# Nanobody substitutions against 5-formyltetrahydrofolate cyclo-ligase

The target is 5-formyltetrahydrofolate cyclo-ligase from a Saprospiraceae bacterium.

Target sequence: MGAIENNNALKKSMRRYFRQLRDAMAPEEKTRAEAAICLQLKETLLTWKARRIHTFLPMDEEVNIWPVIRWALGAGIELSVPKTLADRKLEHLVLKDPDDLASGVFGTSHPRVEIIDSGPYDVILVPGLAFDPQGNRLGYGAGYYDHFLVDHPSAIKVGICFAEQIADFVPHDAHDIPVDTVISELGLYSDQIH

Starting nanobody, numbered sequentially: QVQLVESGGGLVQPGGSLRLSCAASGFTLSSYSTGWFRQDPGKEREFVAALIGHHDFKAYADSVKGRFTISRDNAKNTLYLQMNNPKPEDTAVYYCARFVSSPSRPDRSNSNYWGQGTQVTVSS

Predicted starting complex, target first:
């Protein structure tokens, strides 16, 4: 029987590292990567015939998926987005007007008109600092998505990141919820293990 | 067969130095995240240091930063922990590990691979 290990210090060091790595991307490289990610994401959502999607609203450092968000709204896809609350909680709101947002905590945004939509969702787009090929995710450290994802076992969970954010190993605890696949500018990764 | 064999443990004086080695076989060390943990009897294994695979990033627990250095020799397929200025609280059994993602998803792979451990004792 193996002993329980404590990975908190490792997670902290890796969060610092991957945040710096992401933030150091050249602007032209970042723009090309984002265009490739958006194209692959659109094609994936069309292939899956996704009708109800939960998505993050990108912050400055995250992959800019706003083109996909706007496309999905124009295509009649139902979108919901998180509103960040206190105590590691998210509230999920319908996104109808991407240009009518209110400011929230930690520099986040959410719809000014607050219509609650608790799901179910076909697809959840998930941000993170790092992902591994098995879908484990290194989040920002506050646990918001871990609490959210546990309630949605049937939704397809898609990690969105730059290729530099893919690691061979992401430390995780037994209660962490992996994503089902990861999209980067290099393509669609799945939990296929050889 | 994956194997990790630690060596180099023993008695060391405070302020001295000791180098632990971990000979790996059955896999290429540089292709996987690997590292060192330590354990006192009755306590959980405590993270000490890691090398994160393709990024070659070195992570350390706060308690050993500036004193311990992790490294590897790819030609010898061996992982090292250089322990400088050890303190009595560094006394523990030290384990080499190849990290494996938790089975939080359907998975055919094994749990983390561990060596047998090597005792380090820092005299008080």
């Amino acid at each position: 029987m193996g002993a329980i290990e404590n990975n908190n210090a490792l997670k902290k060091s890796m969060r610092r590292y991957f945040r710096q790595l992401r933030d150091a991307m050249a602007p032209e490289e970042k723009t090309r990567a984002e265009a490739a990610i958006c194209l692959q994401l659109k094609e994936t959502l069309l292939t899956w015939k996704a009708r109800r999607i939960h998505t993050f609203l990108p912050m400055d450092e995250e992959v800019n998926i706003w083109p996909v968000i706007r496309w999905a709204l124009g295509a009649g896809i139902e979108l919901s987005v998180p509103k960040t609350l206190a105590d590691r909680k998210l509230e999920h709101l319908v996104l109808k007007d991407p240009d009518d947002l209110a400011s929230g905590v930690f520099g986040t945004s959410h719809p000014r008109v607050e219509i609650i939509d608790s799901g179910p969702y076909d697809v959840i787009l998930v941000p993170g600092l790092a992902f591994d090929p098995q879908g484990n995710r290194l989040g920002y450290g506050a646990g918001y998505y871990d609490h959210f994802l546990v309630d949605h076992p049937s939704a397809i969970k898609v990690g969105i990141c730059f290729a530099e954010q893919i690691a061979d190993f992401v430390p995780h605890d037994a209660h962490d919820i992996p994503v089902d696949t990861v999209i980067s500018e290099l393509g669609l990764y799945s939990d296929q293990i050889h | 067969q994956v194997q990790l064999v630690e060596s180099g443990g023993g008695l060391v004086q405070p302020g001295g130095s000791l180098r632990l080695s971990c000979a790996a076989s059955g896999f290429t060390l540089s292709s996987y995240s690997t590292g060192w943990f330590r354990q006192d009897p009755g306590k959980e294994r405590e993270f000490v240091a890691a090398l994160i695979g393709h990024h070659d990033f070195k992570a350390y627990a706060d308690s050993v930063k500036g004193r311990f250095t992790i490294s590897r020799d790819n030609a010898k397929n061996t992982l090292y922990l250089q322990m400088n200025n050890p303190k009595p609280e560094d006394t523990a059994v030290y384990y080499c590990a190849r990290f494996v993602s938790s089975p939080s998803r359907p998975d055919r792979s094994n749990s983390n691979y561990w060596g047998q451990g090597t005792q380090v004792t820092v005299s008080s």

All structures and binding changes here are predictions, not measurements.

## S33K and I52V

Q: Binder Ser33 (CDR1) hydrogen-bonds to target Asp168 and contacts Phe169; binder Ile52 (CDR2) rests against target Met14. With S33K and I52V, would predicted binding get stronger?

A: No, it would weaken sharply, so the starting design remains the baseline. No reliable pose emerges. Lysine may be too long for serine's place, though valine's shorter reach could also matter.

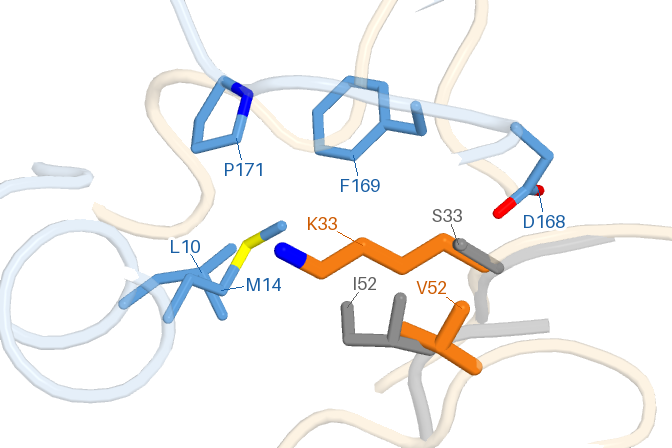
S33K and I52V overlaid on the earlier pose near target Met14, Asp168 and Phe169, with old side chains gray, new ones orange and target residues blue. In every panel, a dashed line is a polar contact in that particular model; some don't hold up in repeat predictions, and the text doesn't count them.

## S109D, S111N and N112Y

Q: In the binder's CDR3, Ser109 and Ser111 lack steady contacts, and Asn112 grazes target Glu5. Is the S109D/S111N/N112Y mutant predicted to improve on the baseline?

A: Yes, a large improvement, and it becomes the baseline. The pose shifts. Binder Asn111 hydrogen-bonds to target Glu5 and His172, while binder Tyr112 lies against target Glu5 and Phe169 and hydrogen-bonds to Asn7. Binder Asp109 only brushes the target. Engaging underused positions probably helps, though no substitution is isolated.

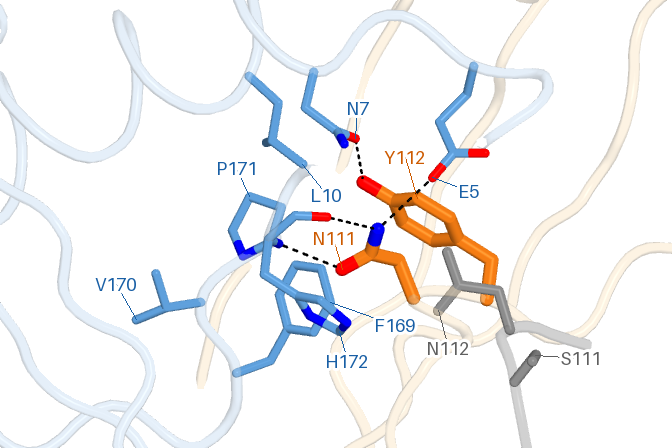
S111N and N112Y near target Glu5, Asn7, Phe169 and His172.

## G53S and P103S

Q: Binder Gly53 (CDR2) and Pro103 (CDR3) skim target Asp168 and Gln134, respectively. Suppose the budget covers only predicted gains. Does G53S/P103S qualify?

A: It qualifies; predicted binding goes up, and both substitutions carry forward. Binder Ser53 hydrogen-bonds to target Asp168, and the backbone of binder Ser103 to target His172. Either bond could contribute, since glycine lacks a hydroxyl and proline a backbone NH.

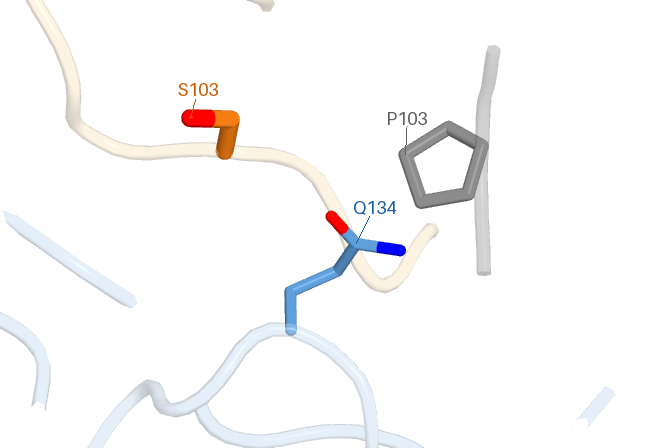
P103S near target Gln134.

## H54M and R105L

Q: Binder His54 (CDR2) contacts target Tyr17 and Phe18, hydrogen-bonding to Tyr17 and the Glu164 backbone. Binder Arg105 (CDR3) has no steady partner. Could H54M/R105L cost the binder some grip?

A: No, the predicted grip stays as before, and so does the baseline. Binder Met54 settles against target Ile166, Ala167 and Asp168, while Leu105 remains unengaged. Binder His55 takes over the bond to target Glu164, perhaps compensating.

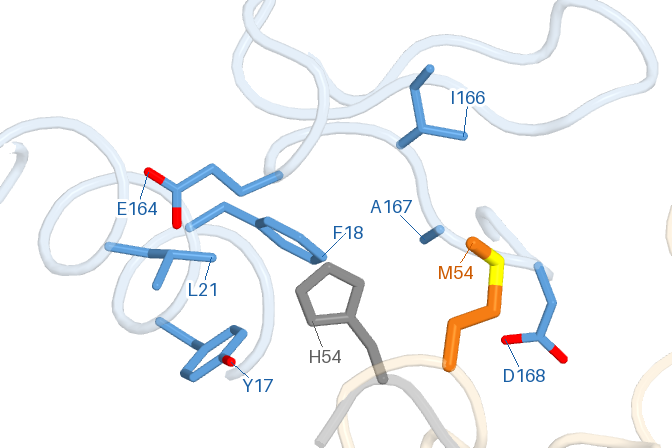
H54M near target Tyr17, Phe18, Ala167 and Asp168.

## S102T and N111L

Q: In the binder's CDR3, the Ser102 backbone hydrogen-bonds to target Asn136, and Asn111 bonds to target Glu5 and His172. Would S102T/N111L disrupt binding?

A: Yes, predicted binding weakens, and the baseline stands. Binder Thr102 makes only glancing contacts; Leu111 leans on target Phe169 and His172 without hydrogen bonds. Lost polar contacts may be responsible, but the two effects cannot be separated.

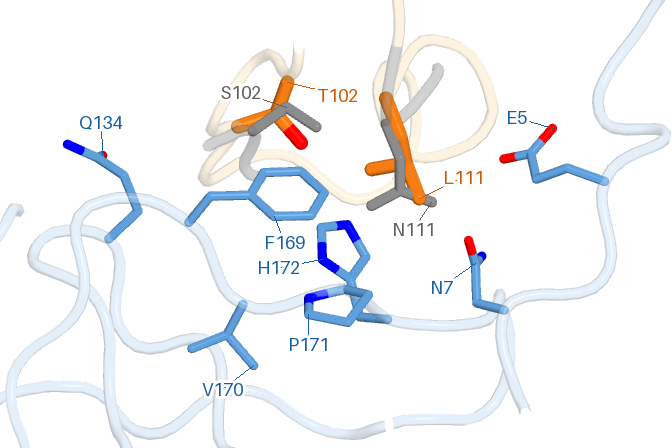
N111L and S102T near target Glu5, Gln134, Phe169 and His172.

## S33T and F99L

Q: Binder Ser33 hydrogen-bonds to target Asp168, and binder Phe99 (CDR3) sits against target Leu10 and Phe169. With S33T and F99L, would predicted binding get stronger?

A: No, it would weaken instead, so neither is kept. Binder Thr33 preserves the bonds and adds contact with target Phe169. Binder Leu99 no longer reaches target Leu10, and binder Asn111 loses its bond to target Glu5. Which change matters is unclear.

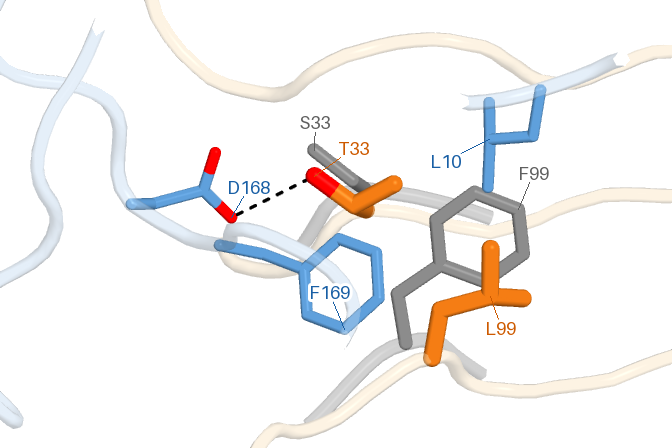
S33T and F99L near target Leu10, Asp168 and Phe169.

## Y32F and N111R

Q: Binder Tyr32 (CDR1) grazes target Asp168; binder Asn111 hydrogen-bonds to target Glu5 and His172. Is Y32F/N111R predicted to improve on the baseline?

A: No, it is roughly equal and is set aside. Binder Phe32 remains peripheral, and Arg111 simply rests on target His172. Asparagine's bonds evidently can be lost without a net penalty, so they may not explain the earlier N111L result.

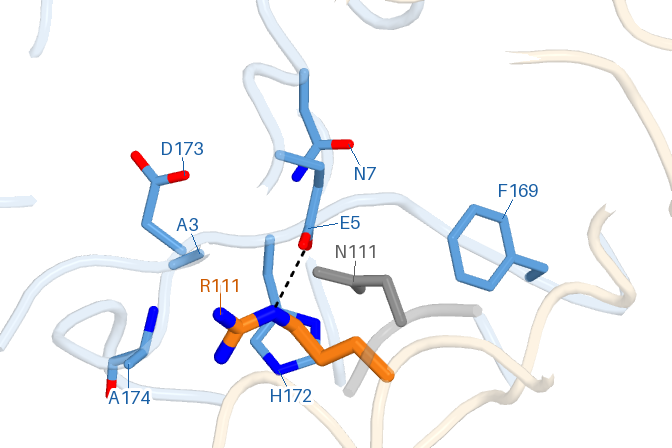
N111R near target Glu5, Phe169 and His172.

## H54S and S104N

Q: Binder His54 contacts target Tyr17, Phe18 and Glu164; binder Ser104 (CDR3) hydrogen-bonds to target Asn136 and touches His172. Does H54S/S104N qualify as a predicted gain?

A: It qualifies; predicted binding goes up, making this the baseline. Binder Ser54 hydrogen-bonds to both the backbone and side chain of target Asp168, binder His55 bonds to the target Glu164 backbone, and Asn104 disengages. Serine's small polar side chain plausibly supplies bonding that methionine could not.

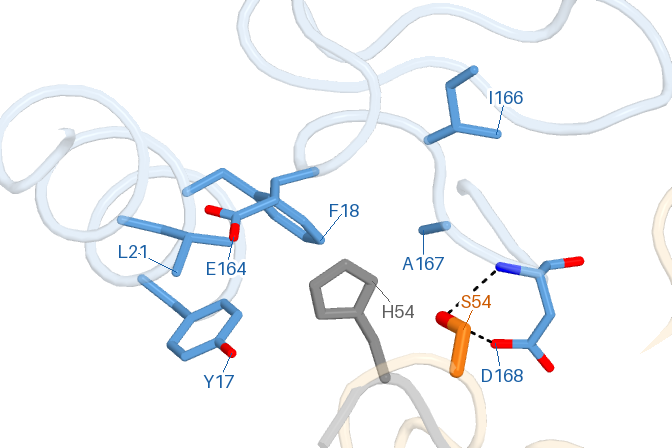
H54S near target Tyr17, Glu164, Ala167 and Asp168.

## S103P and N104S

Q: Binder Ser103 now only brushes target Gln134, and binder Asn104 has no steady partner. Could reverting both, S103P/N104S, cost some grip?

A: No, the predicted grip holds, and the baseline is unchanged. Binder Pro103 and Ser104 merely skim target Gln134 and Pro178. This suggests that the earlier gains owe more to their CDR2 substitutions.

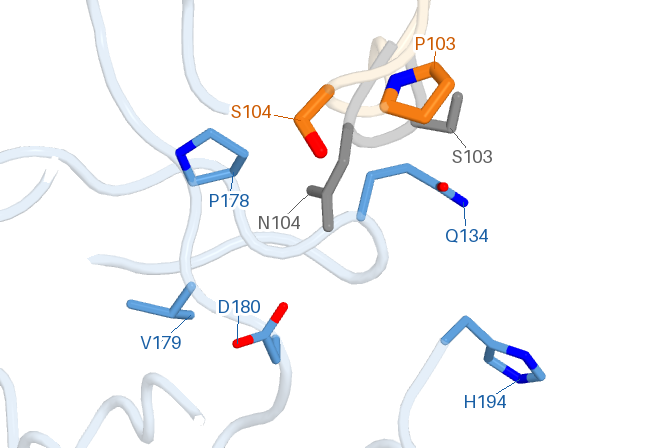
S103P and N104S near target Gln134 and Pro178.

## S33E, F57L and Y112V

Q: Binder Ser33 bonds to target Asp168, binder Phe57 (CDR2) lies against target Met14 and Tyr17, and binder Tyr112 engages target Glu5, Asn7 and Phe169. Would S33E/F57L/Y112V disrupt binding?

A: Yes, predicted binding is severely disrupted, and the mutant is dropped. It has no dependable pose. Glutamate could repel target Asp168, and losing two aromatic rings probably reduces packing.

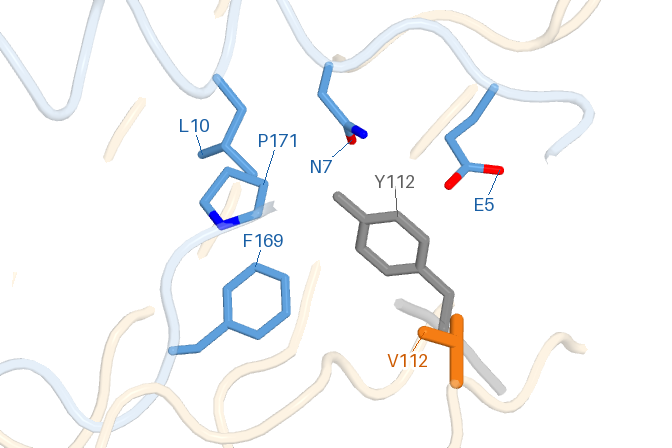
Y112V overlaid on the earlier pose near target Glu5, Asn7 and Phe169.

## S53L, R108I and Y112K

Q: Binder Ser53 now just grazes target Asp168, binder Arg108 (CDR3) lacks steady contacts, and binder Tyr112 engages target Glu5, Asn7 and Phe169. With S53L/R108I/Y112K, would predicted binding get stronger?

A: No, it would weaken greatly; the baseline stays. The nanobody docks differently, with Leu53 and Ile108 brushing target Asp60 and Phe106, and Lys112 unengaged. Losing tyrosine's broad contact is a plausible cause.

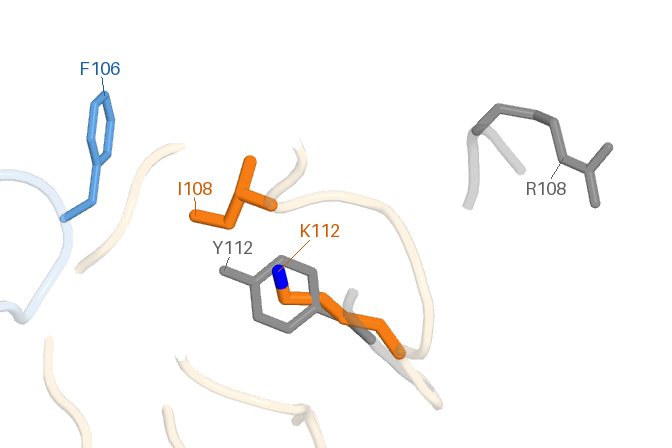
R108I and Y112K, with target Phe106 drawn.

## F99Q and D109N

Q: Binder Phe99 contacts target Leu10 and Phe169, while binder Asp109 skims target Ala3. Is F99Q/D109N predicted to improve on the baseline?

A: No, it is roughly equal and is not adopted. Binder Gln99 loses target Leu10 but keeps Phe169 and hydrogen-bonds to the Asp168 backbone. Binder Asn109 bonds to the target Ala174 backbone. These bonds, absent from the F99L mutant, may offset the lost packing.

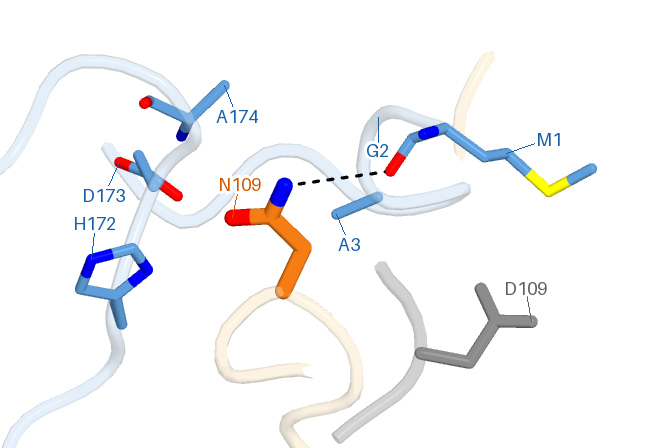
D109N near target Ala3 and Ala174.

## S53R and S102T

Q: Binder Ser53 brushes target Asp168, and binder Ser102 lightly touches target Gln134, Asn136 and His172. Does S53R/S102T qualify as a predicted gain?

A: It doesn't; predicted binding is flat, and the baseline stands. Binder Arg53 forms a salt bridge with target Asp168, perhaps offset by the cost of ordering a flexible side chain. Binder Thr102 behaves like serine, pointing tentatively to N111L in the earlier S102T mutant.

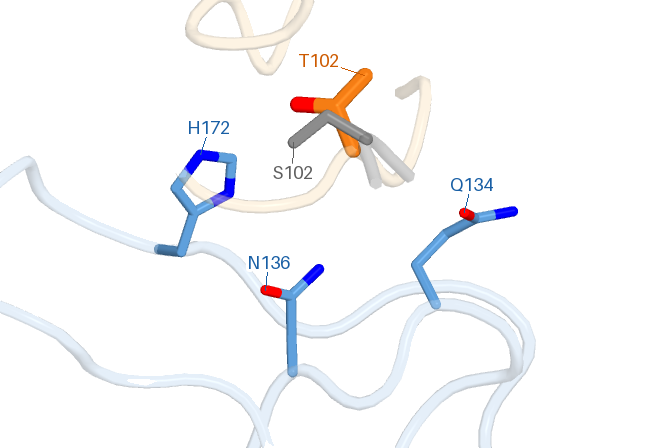
S102T near target Gln134, Asn136 and His172.

## S53L and S101R

Q: Binder Ser53 grazes target Asp168; binder Ser101 (CDR3) hydrogen-bonds to target Asp132 and contacts Gln134. Could S53L/S101R cost some grip?

A: No, the predicted grip is about the same, so the baseline remains. Binder Leu53 stays peripheral, Arg101 disengages, and Ile52 loses target Met14. The contacts do not explain this tolerance, but it shifts suspicion in S53L/R108I/Y112K toward the other two substitutions.

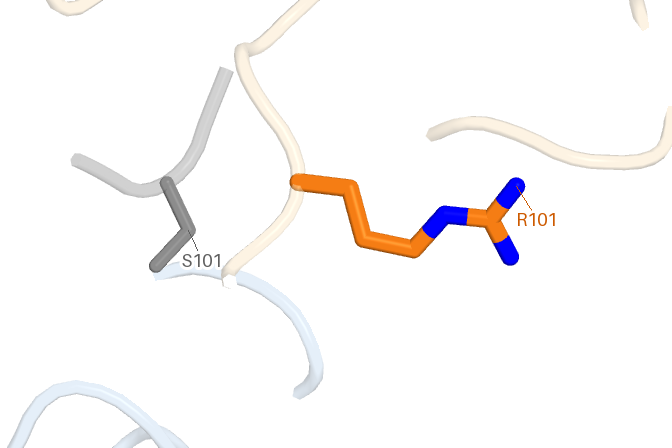
S101R, with no target residue close enough to draw.

## S33H and S54N

Q: Binder Ser33 and Ser54 both hydrogen-bond to target Asp168, partly through their backbones. Would S33H/S54N disrupt binding?

A: Yes, predicted binding falls steeply, and neither is kept. Both new side chains bond to target Asp168, but the backbone bonds vanish, and binder His55 loses target Phe18 and Glu164. Larger residues together probably crowd this close approach.

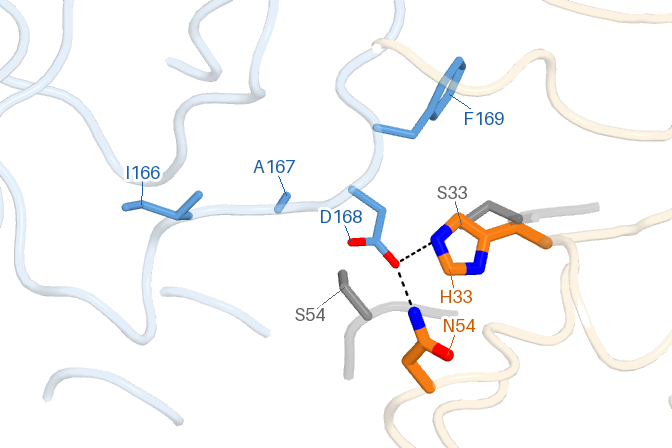
S54N and S33H near target Ala167, Asp168 and Phe169.

## I52K and S103Y

Q: Binder Ile52 rests against target Met14, and binder Ser103 skims target Gln134. With I52K and S103Y, would predicted binding get stronger?

A: No, it would weaken drastically, leaving the baseline in place. No trustworthy pose is found. A charge against nonpolar methionine is a likely problem, though tyrosine's bulk may contribute.

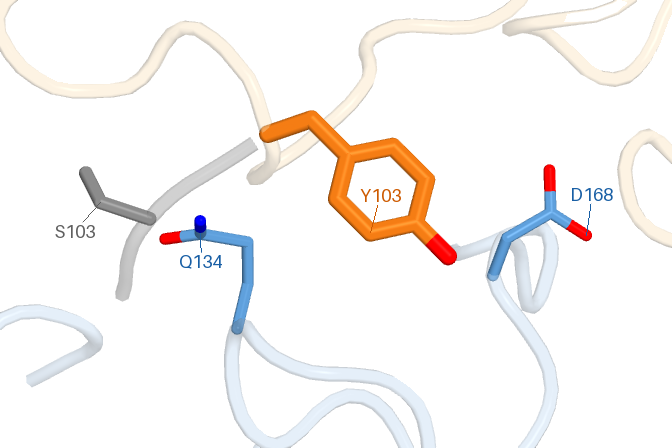
S103Y overlaid on the earlier pose near target Gln134 and Asp168.

## F57L and Y112H

Q: Binder Phe57 contacts target Met14 and Tyr17; binder Tyr112 engages target Glu5, Asn7 and Phe169. Is F57L/Y112H predicted to improve on the baseline?

A: No, it is a step backward and is discarded. Binder Leu57 keeps both partners, but His112 retains only target Phe169, and binder framework residues Glu44 and Arg45 lose bonds to target Asn6 and Ile4. Histidine probably lacks tyrosine's reach.

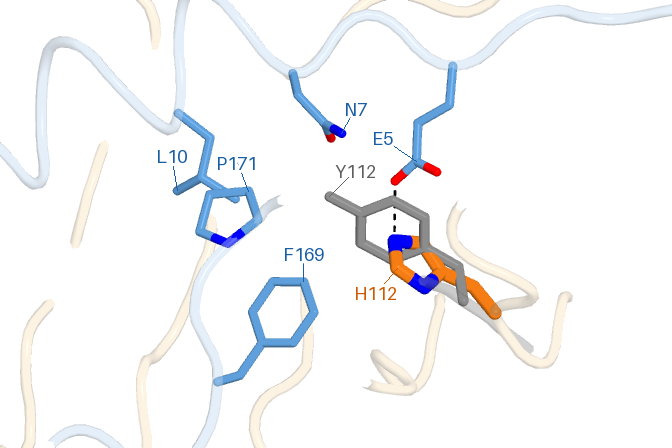
Y112H near target Glu5, Asn7 and Phe169.

## The resulting design

The best design is the baseline established by H54S/S104N, which also carries G53S, P103S, S109D, S111N and N112Y. It is predicted to bind far better than the start, with a confidently modelled interface.

Final sequence: QVQLVESGGGLVQPGGSLRLSCAASGFTLSSYSTGWFRQDPGKEREFVAALISSHDFKAYADSVKGRFTISRDNAKNTLYLQMNNPKPEDTAVYYCARFVSSSNRPDRDNNYYWGQGTQVTVSS

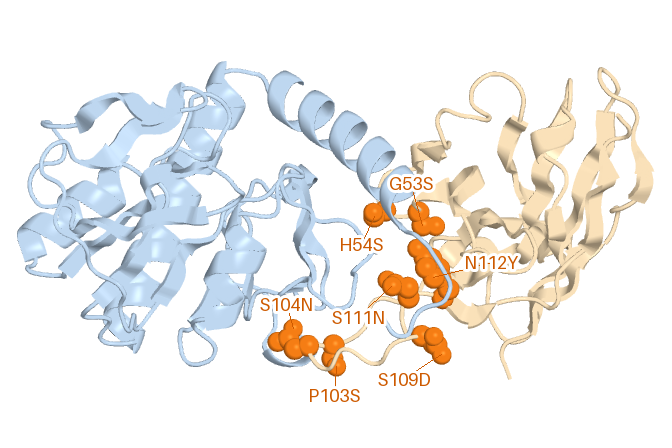
The final complex, with target pale blue, binder pale orange and substituted side chains as orange spheres.

## What this target wants

The predictions favor small hydroxyl side chains at binder positions 33 and 54, hydrogen-bonding closely with target Asp168. They favor tyrosine at 112, spanning target Glu5, Asn7 and Phe169, beside Asn111, although arginine appears tolerated at 111.

Nonpolar binder residues Phe47, Ile52, Phe57 and Phe99 cover the target helix bearing Leu10, Met14 and Tyr17. Binder His55 bonds to the target Glu164 backbone, while framework Glu44 and Arg45 hold the target's N-terminal loop. Binder positions 53, 101, 102, 104 and 105 appear more forgiving.

The predictions argue against bulk or charge at 33, lysine at 52, and replacing Tyr112. Because substitutions always come in groups, each of these preferences remains an inference.